# Editing a nanobody against an Acholeplasmataceae transcriptional repressor

The starting design is a 112-residue nanobody (VHH) that rests against its target, a transcriptional repressor from Acholeplasmataceae, using all three CDR loops and part of its framework. All structures here are model-generated, and all effects on binding are predicted from their interfaces rather than measured.

Target sequence, possibly one domain of the protein: MSARNTNQKQIVYEALLEHKDHPTSLEIYQGLKKRGEKIGKTTVYRILNNLVQEEKICRINTFNNVSHYDYVLDGHIHFICEKCNKIIDLENTKYLQDALKEMHINHNNLLIYGICADCKGDKEESLF

Starting nanobody: EVQLVESGGGLVQAGGSLRLSCVASGIIVSKNAMAWYRQPPGNERDWVATIAGDRTRYADSVKGRFTVSRDNAKNTLYLQMNSLEPEDTATYYCWDGWDSIWGQGTLVTVSS

Predicted complex (target, then binder):
């Protein structure tokens, strides 16, 4: 039996995996509700927090104070746009890995904040 | 006990194709985030591709050439590698995201 053998923990983890992007706590709960699962919202949020603490999933906080979630993928970086809150998956390049090697960085929670290409283009376009 | 067994590696000419397999036991492939990594000779392991639910992700270096998939009935993960180049030479590993467990690896050698 795997370490995630609790029925509710497995149901929430699988619900996260079925999303195509970085779902919020509410989106995960609504997906479970649509499937007819009898799991309460508070229980879903508690399980998500537990899974983050156990390092089975990662939490991505956006600038609108909304938590998003993704499964753990070693060597990935999440970029969060300061304007639109879009979350973009970036590849953790060899150059960055070499630069950080001596610091024992927890790669599961590498976050970068900035302005995405779409928002940058709109900003530059509006100046003219 | 979770075990991951990779196979399908070998020697192939540049431009050729190979399909790698990873047979899993002790986990259910369709209920887990599963990935392929590779370790070029003398280098660190690099991420290649991931499948989780219906979502697939690919490293920029392999997009359009490699396809990750699974066969749920056989509890098996696949990596279809097309248009192979010498820089794709590496030992390829299957990875289980929940347990953070690696298989033994299968060697792919791409000659020019």
């Amino acid at each position: 039996m795997s370490a995630r053998n609790t029925n509710q923990k497995q149901i929430v983890y699988e619900a996260l995996l079925e999303h195509k992007d970085h779902p919020t706590s509410l989106e995960i709960y609504q997906g479970l509700k649509k499937r007819g699962e009898k799991i309460g919202k508070t229980t879903v949020y508690r399980i998500l927090n537990n899974l983050v603490q156990e390092e089975k999933i990662c939490r991505i906080n956006t600038f609108n104070n909304v938590s998003h979630y993704d499964y753990v993928l070693d060597g990935h970086i999440h970029f969060i746009c300061e304007k639109c809150n879009k979350i973009i998956d970036l590849e953790n390049t060899k150059y960055l890995q070499d630069a950080l090697k001596e610091m024992h960085i927890n790669h599961n929670n590498l976050l970068i904040y900035g302005i995405c290409a779409d928002c940058k283009g709109d900003k530059e376009e509006s100046l003219f | 006990e979770v075990q991951l067994v990779e196979s399908g590696g070998g020697l192939v000419q540049a431009g050729g194709s190979l399909r790698l397999s990873c047979v899993a036991s002790g986990i259910i492939v369709s209920k887990n985030a599963m990935a392929w990594y590779r370790q070029p000779p003398g280098n660190e392991r690099d991420w290649v591709a991931t499948i989780a639910g219906d979502r697939t992700r690919y490293a920029d270096s392999v997009k359009g050439r490699f396809t990750v998939s699974r066969d749920n009935a056989k509890n098996t993960l696949y990596l279809q590698m097309n248009s192979l180049e010498p820089e794709d030479t590496a030992t390829y590993y299957c990875w289980d995201g929940w347990d953070s467990i690696w298989g033994q690896g299968t060697l792919v050698t791409v000659s020019s």

Numbering runs sequentially along each chain, with no antibody scheme. In CDR1, Lys31 lies against the target's helical Glu14, and Ala33 against its strand residue Tyr71. In CDR2, Thr50 and Ala52 also meet Tyr71, while Arg55 and Arg57 form salt bridges with the target's Asp70 and Asp89. Trp98 in CDR3 sits among the target's Arg4, Tyr13, Leu51 and Lys56. Framework residues Tyr37 and Trp47 cover the target's stretch from Leu73 to His76.

Each mutant is built on, and compared with, the parent sequence, meaning the best nanobody so far.

## R57W

Problem: What happens when Arg57 in CDR2 becomes tryptophan?

Solution: The mutant ranks far lower, and no reliable complex emerges. Arg57 pairs with the target's Asp70 and Asp89 in the parent sequence. A neutral indole cannot form those salt bridges, which probably help anchor the starting pose.

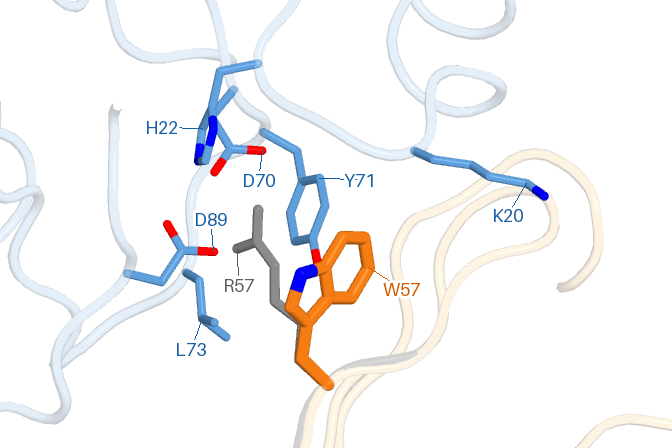
R57W overlaid on the earlier pose near Asp70 and Asp89, with the old side chain gray, the new one orange and target residues blue. The close-ups each come from a single predicted structure, whose polar contacts are dashed; the text counts only contacts that most of the models share.

## K31N, N32Y and G53S

Problem: How do K31N and N32Y in CDR1 fare together with G53S in CDR2?

Solution: Computed binding goes down. Asn31 hydrogen-bonds to the target's Glu14 but lacks lysine's complementary charge. Tyr32 and Ser53 settle against the target's Tyr13 and Leu17, respectively, which the old residues only graze. The added contacts do not explain the drop, and no edit can be singled out.

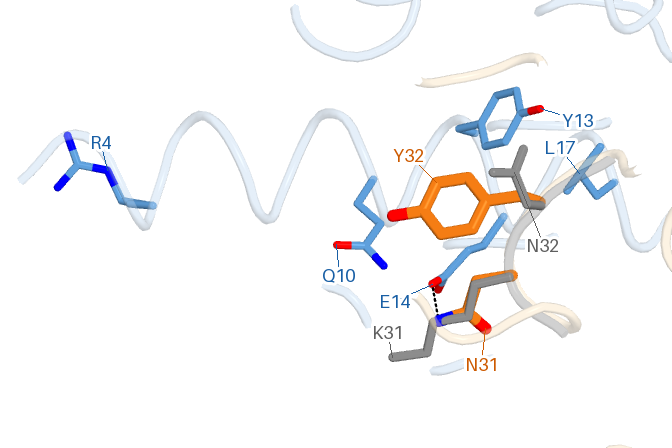
K31N and N32Y beside the target's Tyr13, Glu14 and Leu17.

## A33L, G53N and R55K

Problem: What follows from A33L in CDR1 plus G53N and R55K in CDR2?

Solution: This mutant ranks much lower, with no dependable placement. Leucine adds bulk where Ala33 already meets the target's Tyr71, and Asn53 replaces a flexible glycine near the target's Leu17. Lys55 keeps the charge but loses arginine's broad hydrogen-bonding tip. Any of these could be responsible.

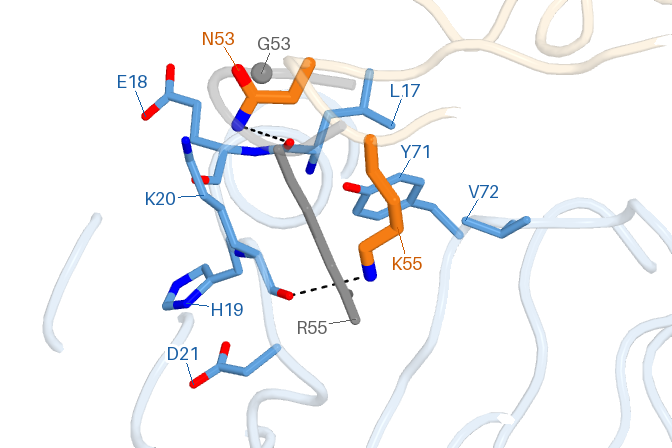
R55K and G53N near the target's Leu17, Lys20 and Tyr71.

## G53M

Problem: What does methionine do in place of Gly53 in CDR2?

Solution: Computed binding is essentially unchanged, so the parent sequence stays. Glycine only brushes the target's Leu17, whereas Met53 lies along Glu14, Leu17 and Glu18. Any gain may be offset elsewhere, as the nanobody's Glu44 now approaches the target's similarly charged Asp98.

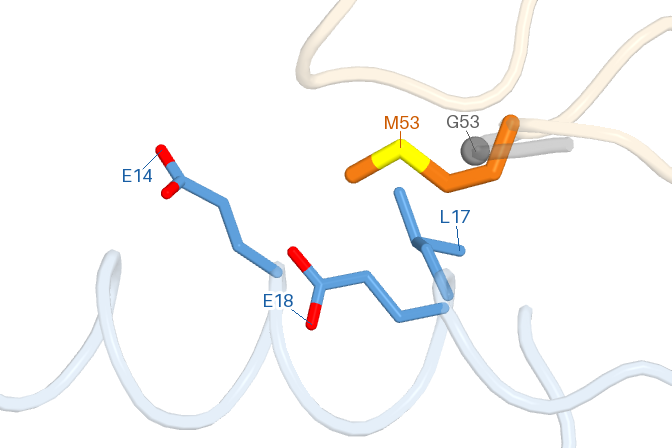
G53M with the target's Glu14, Leu17 and Glu18.

## N32K, A52M and G53K

Problem: How does the nanobody respond to N32K in CDR1 with A52M and G53K in CDR2?

Solution: It is predicted to bind far more weakly, and its pose becomes uncertain. Asn32 and Gly53 have only glancing contacts to lose, but Ala52 sits directly on the target's Tyr71. Methionine may crowd that ring, although its effect cannot be separated from that of the lysines.

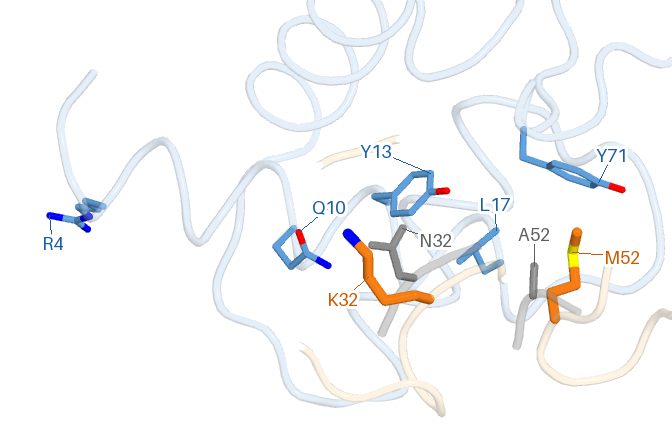
A52M and N32K near the target's Tyr13, Leu17 and Tyr71.

## A52V, R55I and W98F

Problem: What comes of combining A52V and R55I in CDR2 with W98F in CDR3?

Solution: Computed binding drops sharply, leaving no trustworthy pose. Isoleucine cannot reproduce Arg55's salt bridges to the target's Asp70 and Asp89. Valine also adds a branch beside the target's Tyr71, and phenylalanine offers its Tyr13 and Leu51 a smaller ring. The lost charge is a plausible cause, but is not tested alone.

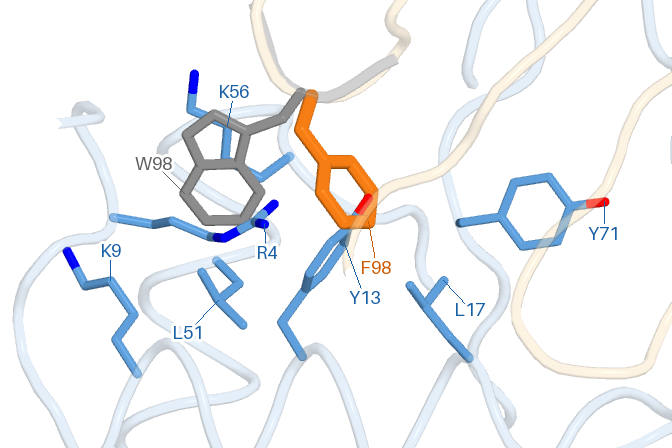
W98F overlaid on the earlier pose, among the target's Tyr13, Leu51 and Lys56.

## R57Y

Problem: How does tyrosine fare in place of Arg57?

Solution: It ranks far lower and cannot be placed with confidence. Tyrosine's hydroxyl can donate a hydrogen bond, but offers the target's Asp70 and Asp89 no positive charge. Together with the tryptophan result, this suggests that an aromatic ring is a poor substitute for this arginine.

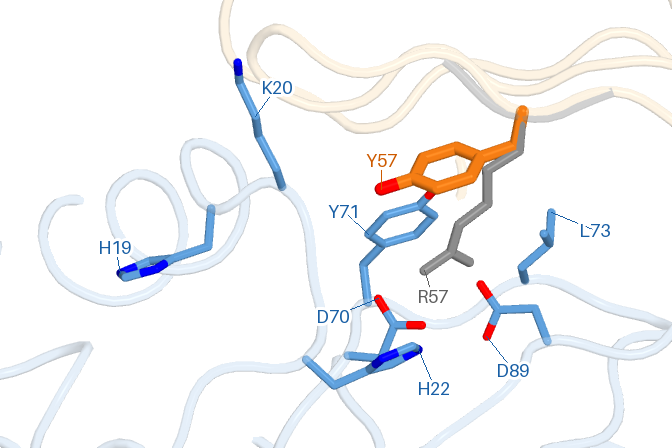
R57Y overlaid on the earlier pose, near the target's Asp70, Tyr71 and Asp89.

## A33I

Problem: What is the effect of changing only Ala33 in CDR1, to isoleucine?

Solution: The mutant is predicted to bind more weakly. Ile33 keeps the target's Tyr71 and reaches its Tyr13, but the nanobody's Thr50 loses Tyr71 and its Trp98 trades the target's Leu51 for Gln10. The larger side chain appears to gain contact by displacing its neighbours.

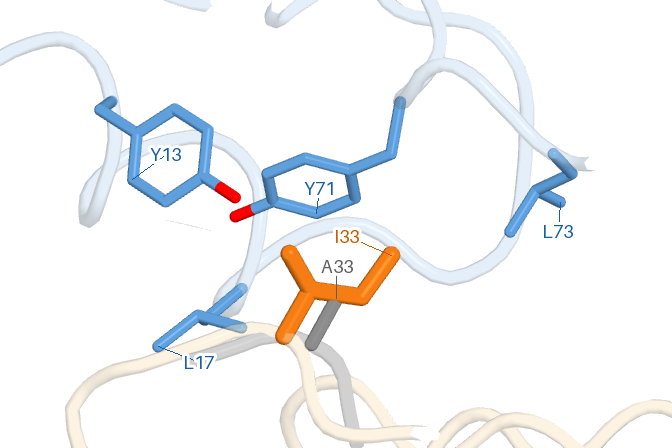
A33I with the target's Tyr13, Tyr71 and Leu73.

## K31Y

Problem: What happens if Lys31 in CDR1 becomes tyrosine?

Solution: Computed binding goes down steeply, and no convincing arrangement is found. Lys31 lays a flexible, positively charged chain against the target's Glu14. A rigid, neutral ring probably suits that acidic spot on the helix less well.

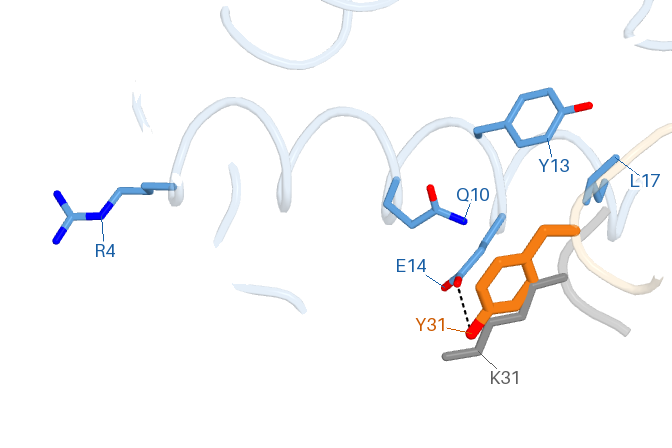
K31Y near the target's Gln10, Tyr13 and Glu14.

## T50K

Problem: How does lysine do in place of Thr50 in CDR2?

Solution: The mutant ranks lower. Lys50 retains threonine's contacts with the target's Tyr71 and Leu73 and adds a hydrogen bond to the Val72 backbone. The contacts alone do not account for the loss, though partly burying a charge beside nonpolar side chains may be costly.

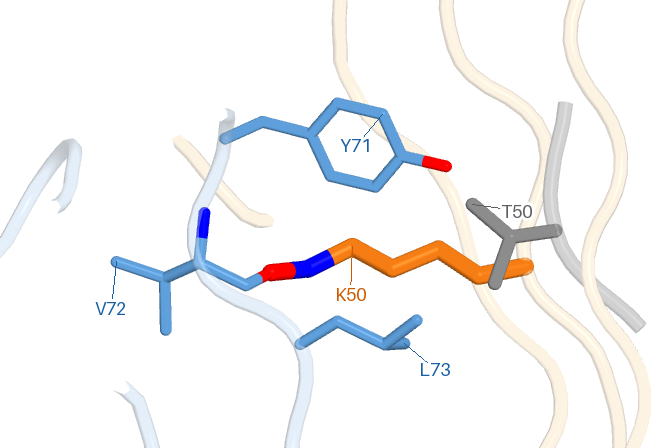
T50K with the target's Tyr71, Val72 and Leu73.

## G53L

Problem: What does leucine do in place of Gly53?

Solution: Computed binding goes down. Leu53 rests on the target's Leu17 and Glu18 without reaching Glu14 as methionine does, and the nanobody's Glu44 again nears the target's Asp98. Branched leucine may adapt to this helix less easily, and neither side chain improves on glycine.

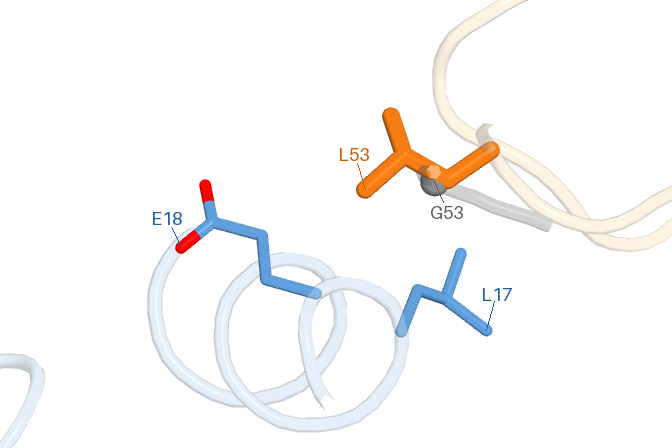
G53L with the target's Leu17 and Glu18.

## K31E, A33M and D54G

Problem: What results from K31E and A33M in CDR1 together with D54G in CDR2?

Solution: The mutant ranks much lower and has no well-defined pose. Glu31 would put a negative charge beside the target's Glu14, and Met33 enlarges the residue facing its Tyr71. Asp54 has only a faint contact with the target's Leu17 to lose. Repulsion and crowding are both possible causes.

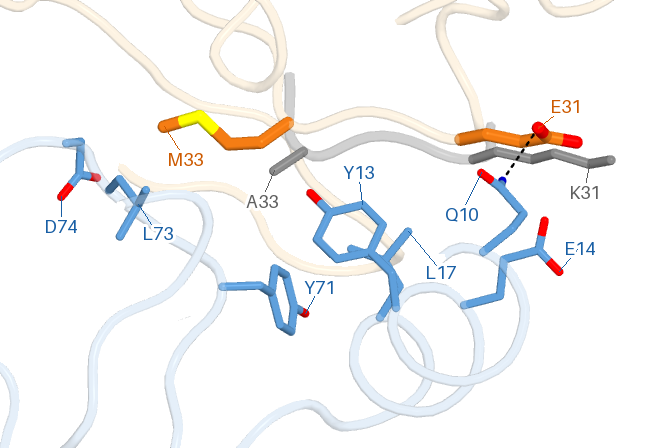
K31E and A33M near the target's Tyr13, Glu14 and Tyr71.

## K31R, T50Q and W98F

Problem: How does the nanobody fare with K31R in CDR1, T50Q in CDR2 and W98F in CDR3?

Solution: It is predicted to bind more tightly and becomes the parent sequence. Arg31 keeps a positive charge against the target's Glu14. Gln50 leaves the target's Tyr71, stays on Leu73, and hydrogen-bonds to His76 and the Gly75 backbone, a task suited to its neutral amide. Phe98 loses the target's Arg4 but retains Tyr13, Leu51 and the backbone hydrogen bond to Lys56.

The pose also shifts: the nanobody's Arg55 keeps the target's Asp70 but releases Asp89, and its Arg57 now lies against the target's His76. No single edit can take the credit.

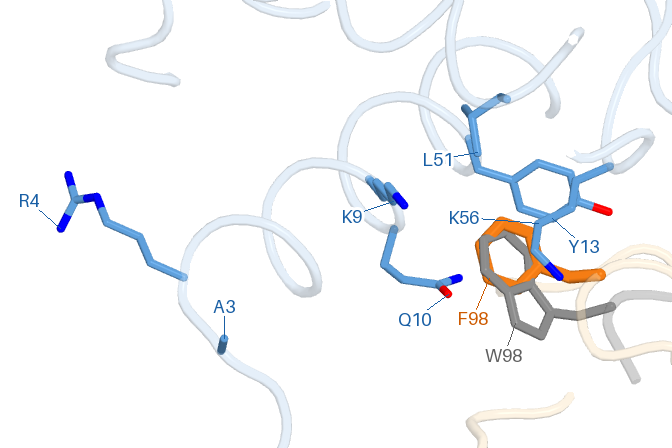
W98F among the target's Tyr13, Leu51 and Lys56.

## A33F

Problem: What happens when Ala33 of the new parent sequence becomes phenylalanine?

Solution: Computed binding falls a long way. Ala33 touches the target's Tyr71 and Leu73 and makes a backbone hydrogen bond with Tyr13. Phe33 contacts both tyrosines but loses that bond and Leu73, while the nanobody's Gln50 loses its hydrogen bonds to the target's Gly75 and His76. As with isoleucine, bulk here seems to disrupt the surrounding fit.

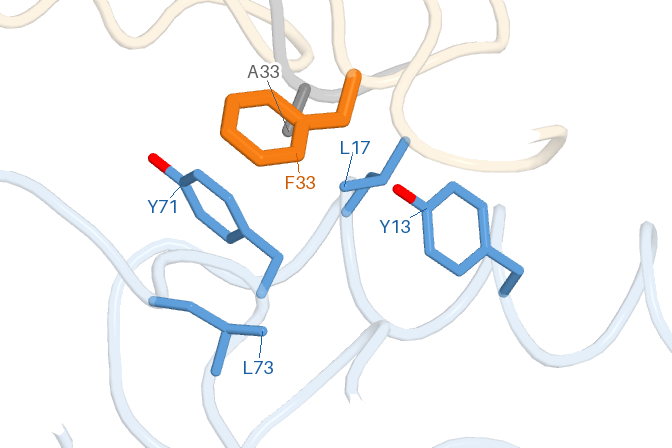
A33F with the target's Tyr13, Tyr71 and Leu73.

## A33I, G97K and F98R

Problem: What follows from A33I in CDR1 plus G97K and F98R in CDR3?

Solution: This combination ranks far lower, with no credible complex. Ile33 is already unfavorable on the starting design. Lys97 brings charge near the target's Val72 and Leu73, and Arg98 swaps a nonpolar ring for a cation beside its Leu51 and Lys56. All three could contribute.

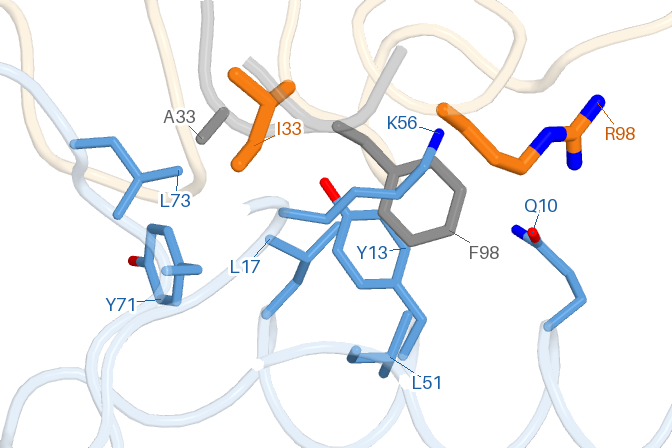
F98R and A33I near the target's Tyr13, Lys56 and Tyr71.

## R55K, R57V and F98I

Problem: How do R55K and R57V in CDR2 fare alongside F98I in CDR3?

Solution: Much weaker binding is predicted, and the pose is unresolved. Arg55 engages the target's His19 backbone, Lys20, Asp70 and Tyr71, a network lysine may not reproduce. Valine may be too short to follow Arg57 to the target's His76, and isoleucine removes the ring facing its Tyr13. The individual costs are unknown.

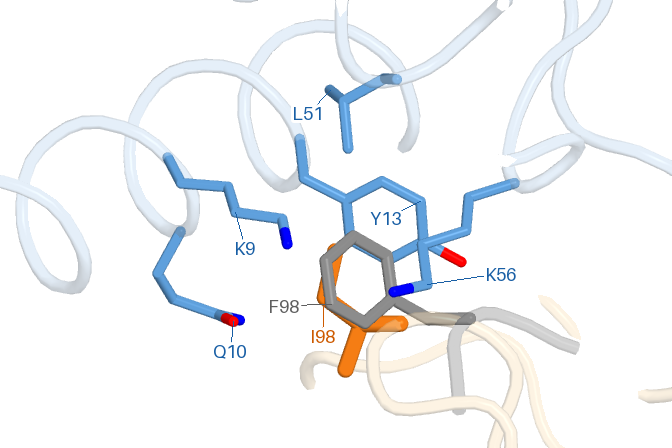
F98I near the target's Tyr13, Leu51 and Lys56.

## F98V

Problem: What does valine alone do in place of Phe98?

Solution: The mutant ranks far lower. Val98 still touches the target's Lys56 but loses the backbone hydrogen bond to it, along with Tyr13 and Leu51. Valine is hydrophobic but apparently too small to span this site, and a new contact between the nanobody's Asn32 and the target's Tyr13 does not compensate.

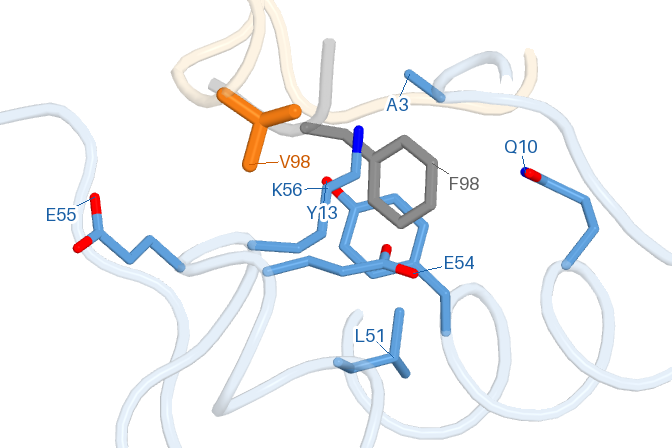
F98V with the target's Tyr13, Leu51 and Lys56.

## G97N

Problem: What happens when Gly97 in CDR3 becomes asparagine?

Solution: Computed binding goes up, and G97N joins the parent sequence. Glycine only skims the target's Val72 and Leu73, whereas Asn97 rests on Tyr13 and hydrogen-bonds to both it and the Val72 backbone. The nanobody's Ser100 also gains a hydrogen bond to the target's Lys56.

A short amide seems well suited to linking the target's helix and loop. That apparently outweighs some losses, including Phe98 giving up its packing against the target's Leu51 and Lys56 as it gains Gln10.

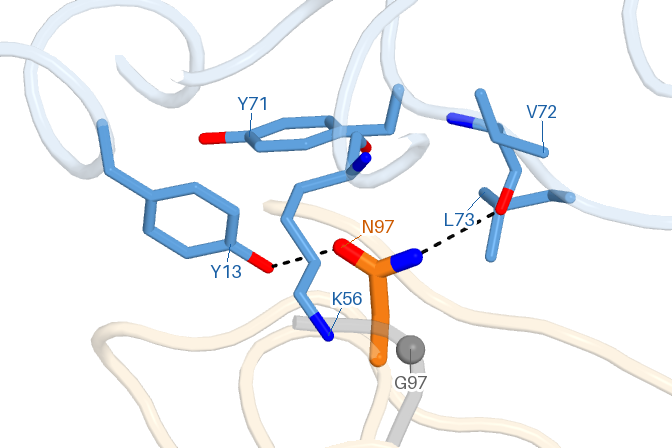
G97N with the target's Tyr13, Lys56 and Val72.

## N32R

Problem: How does arginine fare in place of Asn32 in CDR1?

Solution: The mutant ranks higher, and the edit is kept. Like asparagine, Arg32 only grazes the target's Tyr13 and Leu17, now brushing Gln10 too, so its own contacts do not explain the gain. The effect may be indirect, since the nanobody's Asn97 acquires a hydrogen bond to the backbone of the target's Lys56.

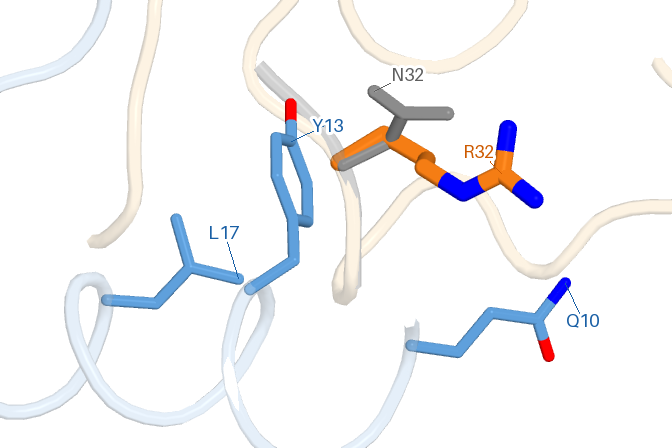
N32R near the target's Gln10, Tyr13 and Leu17.

## The final design

The best design carries K31R, N32R, T50Q, G97N and W98F. It ranks far higher than the start, and its interface is predicted with confidence.

Final nanobody: EVQLVESGGGLVQAGGSLRLSCVASGIIVSRRAMAWYRQPPGNERDWVAQIAGDRTRYADSVKGRFTVSRDNAKNTLYLQMNSLEPEDTATYYCWDNFDSIWGQGTLVTVSS

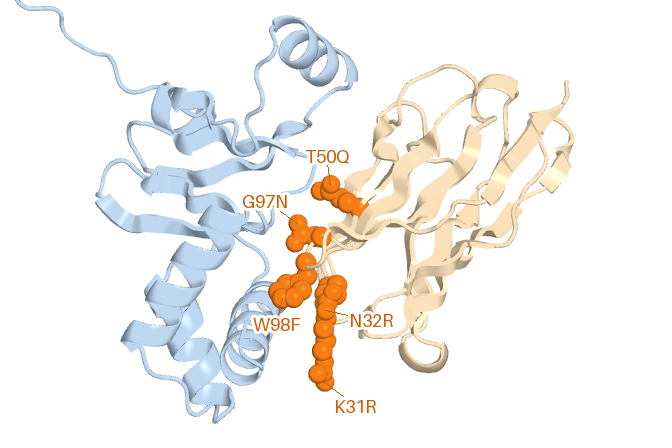
The whole final complex, with the target pale blue, the nanobody pale orange and the side chains that differ from the start as orange spheres.

## What this target wants from a binder

The predictions favor a nanobody that spans the target's Tyr13 helix and its Tyr71 to His76 segment. In CDR3, that means a short amide at 97 to hydrogen-bond across the gap and an aromatic ring at 98 against the target's Tyr13. Position 33 does best as alanine, and 52 remains alanine against the target's Tyr71. Glutamine at 50 hydrogen-bonds to the target's Gly75 and His76, although it is only tested alongside other edits.

The favored design has a positive side chain at 31 facing the target's Glu14, and arginines at 32, 55 and 57. In the final pose, Arg55 pairs with the target's Asp89 again, and Arg57 lies on its Gly75 and His76. The unchanged framework contributes too: Tyr37 and Trp47 meet the target's Asp74, while Glu44, Asp46 and Lys63 form salt bridges with the target's Lys101, Lys94 and Glu91, respectively.

The predictions argue against bulk at 33, tyrosine at 31, lysine at 50, aromatic rings at 57 and a small aliphatic side chain at 98. Filling the space at 53 brings no computed gain, a reminder that added contact is of little use unless the rest of the interface still fits.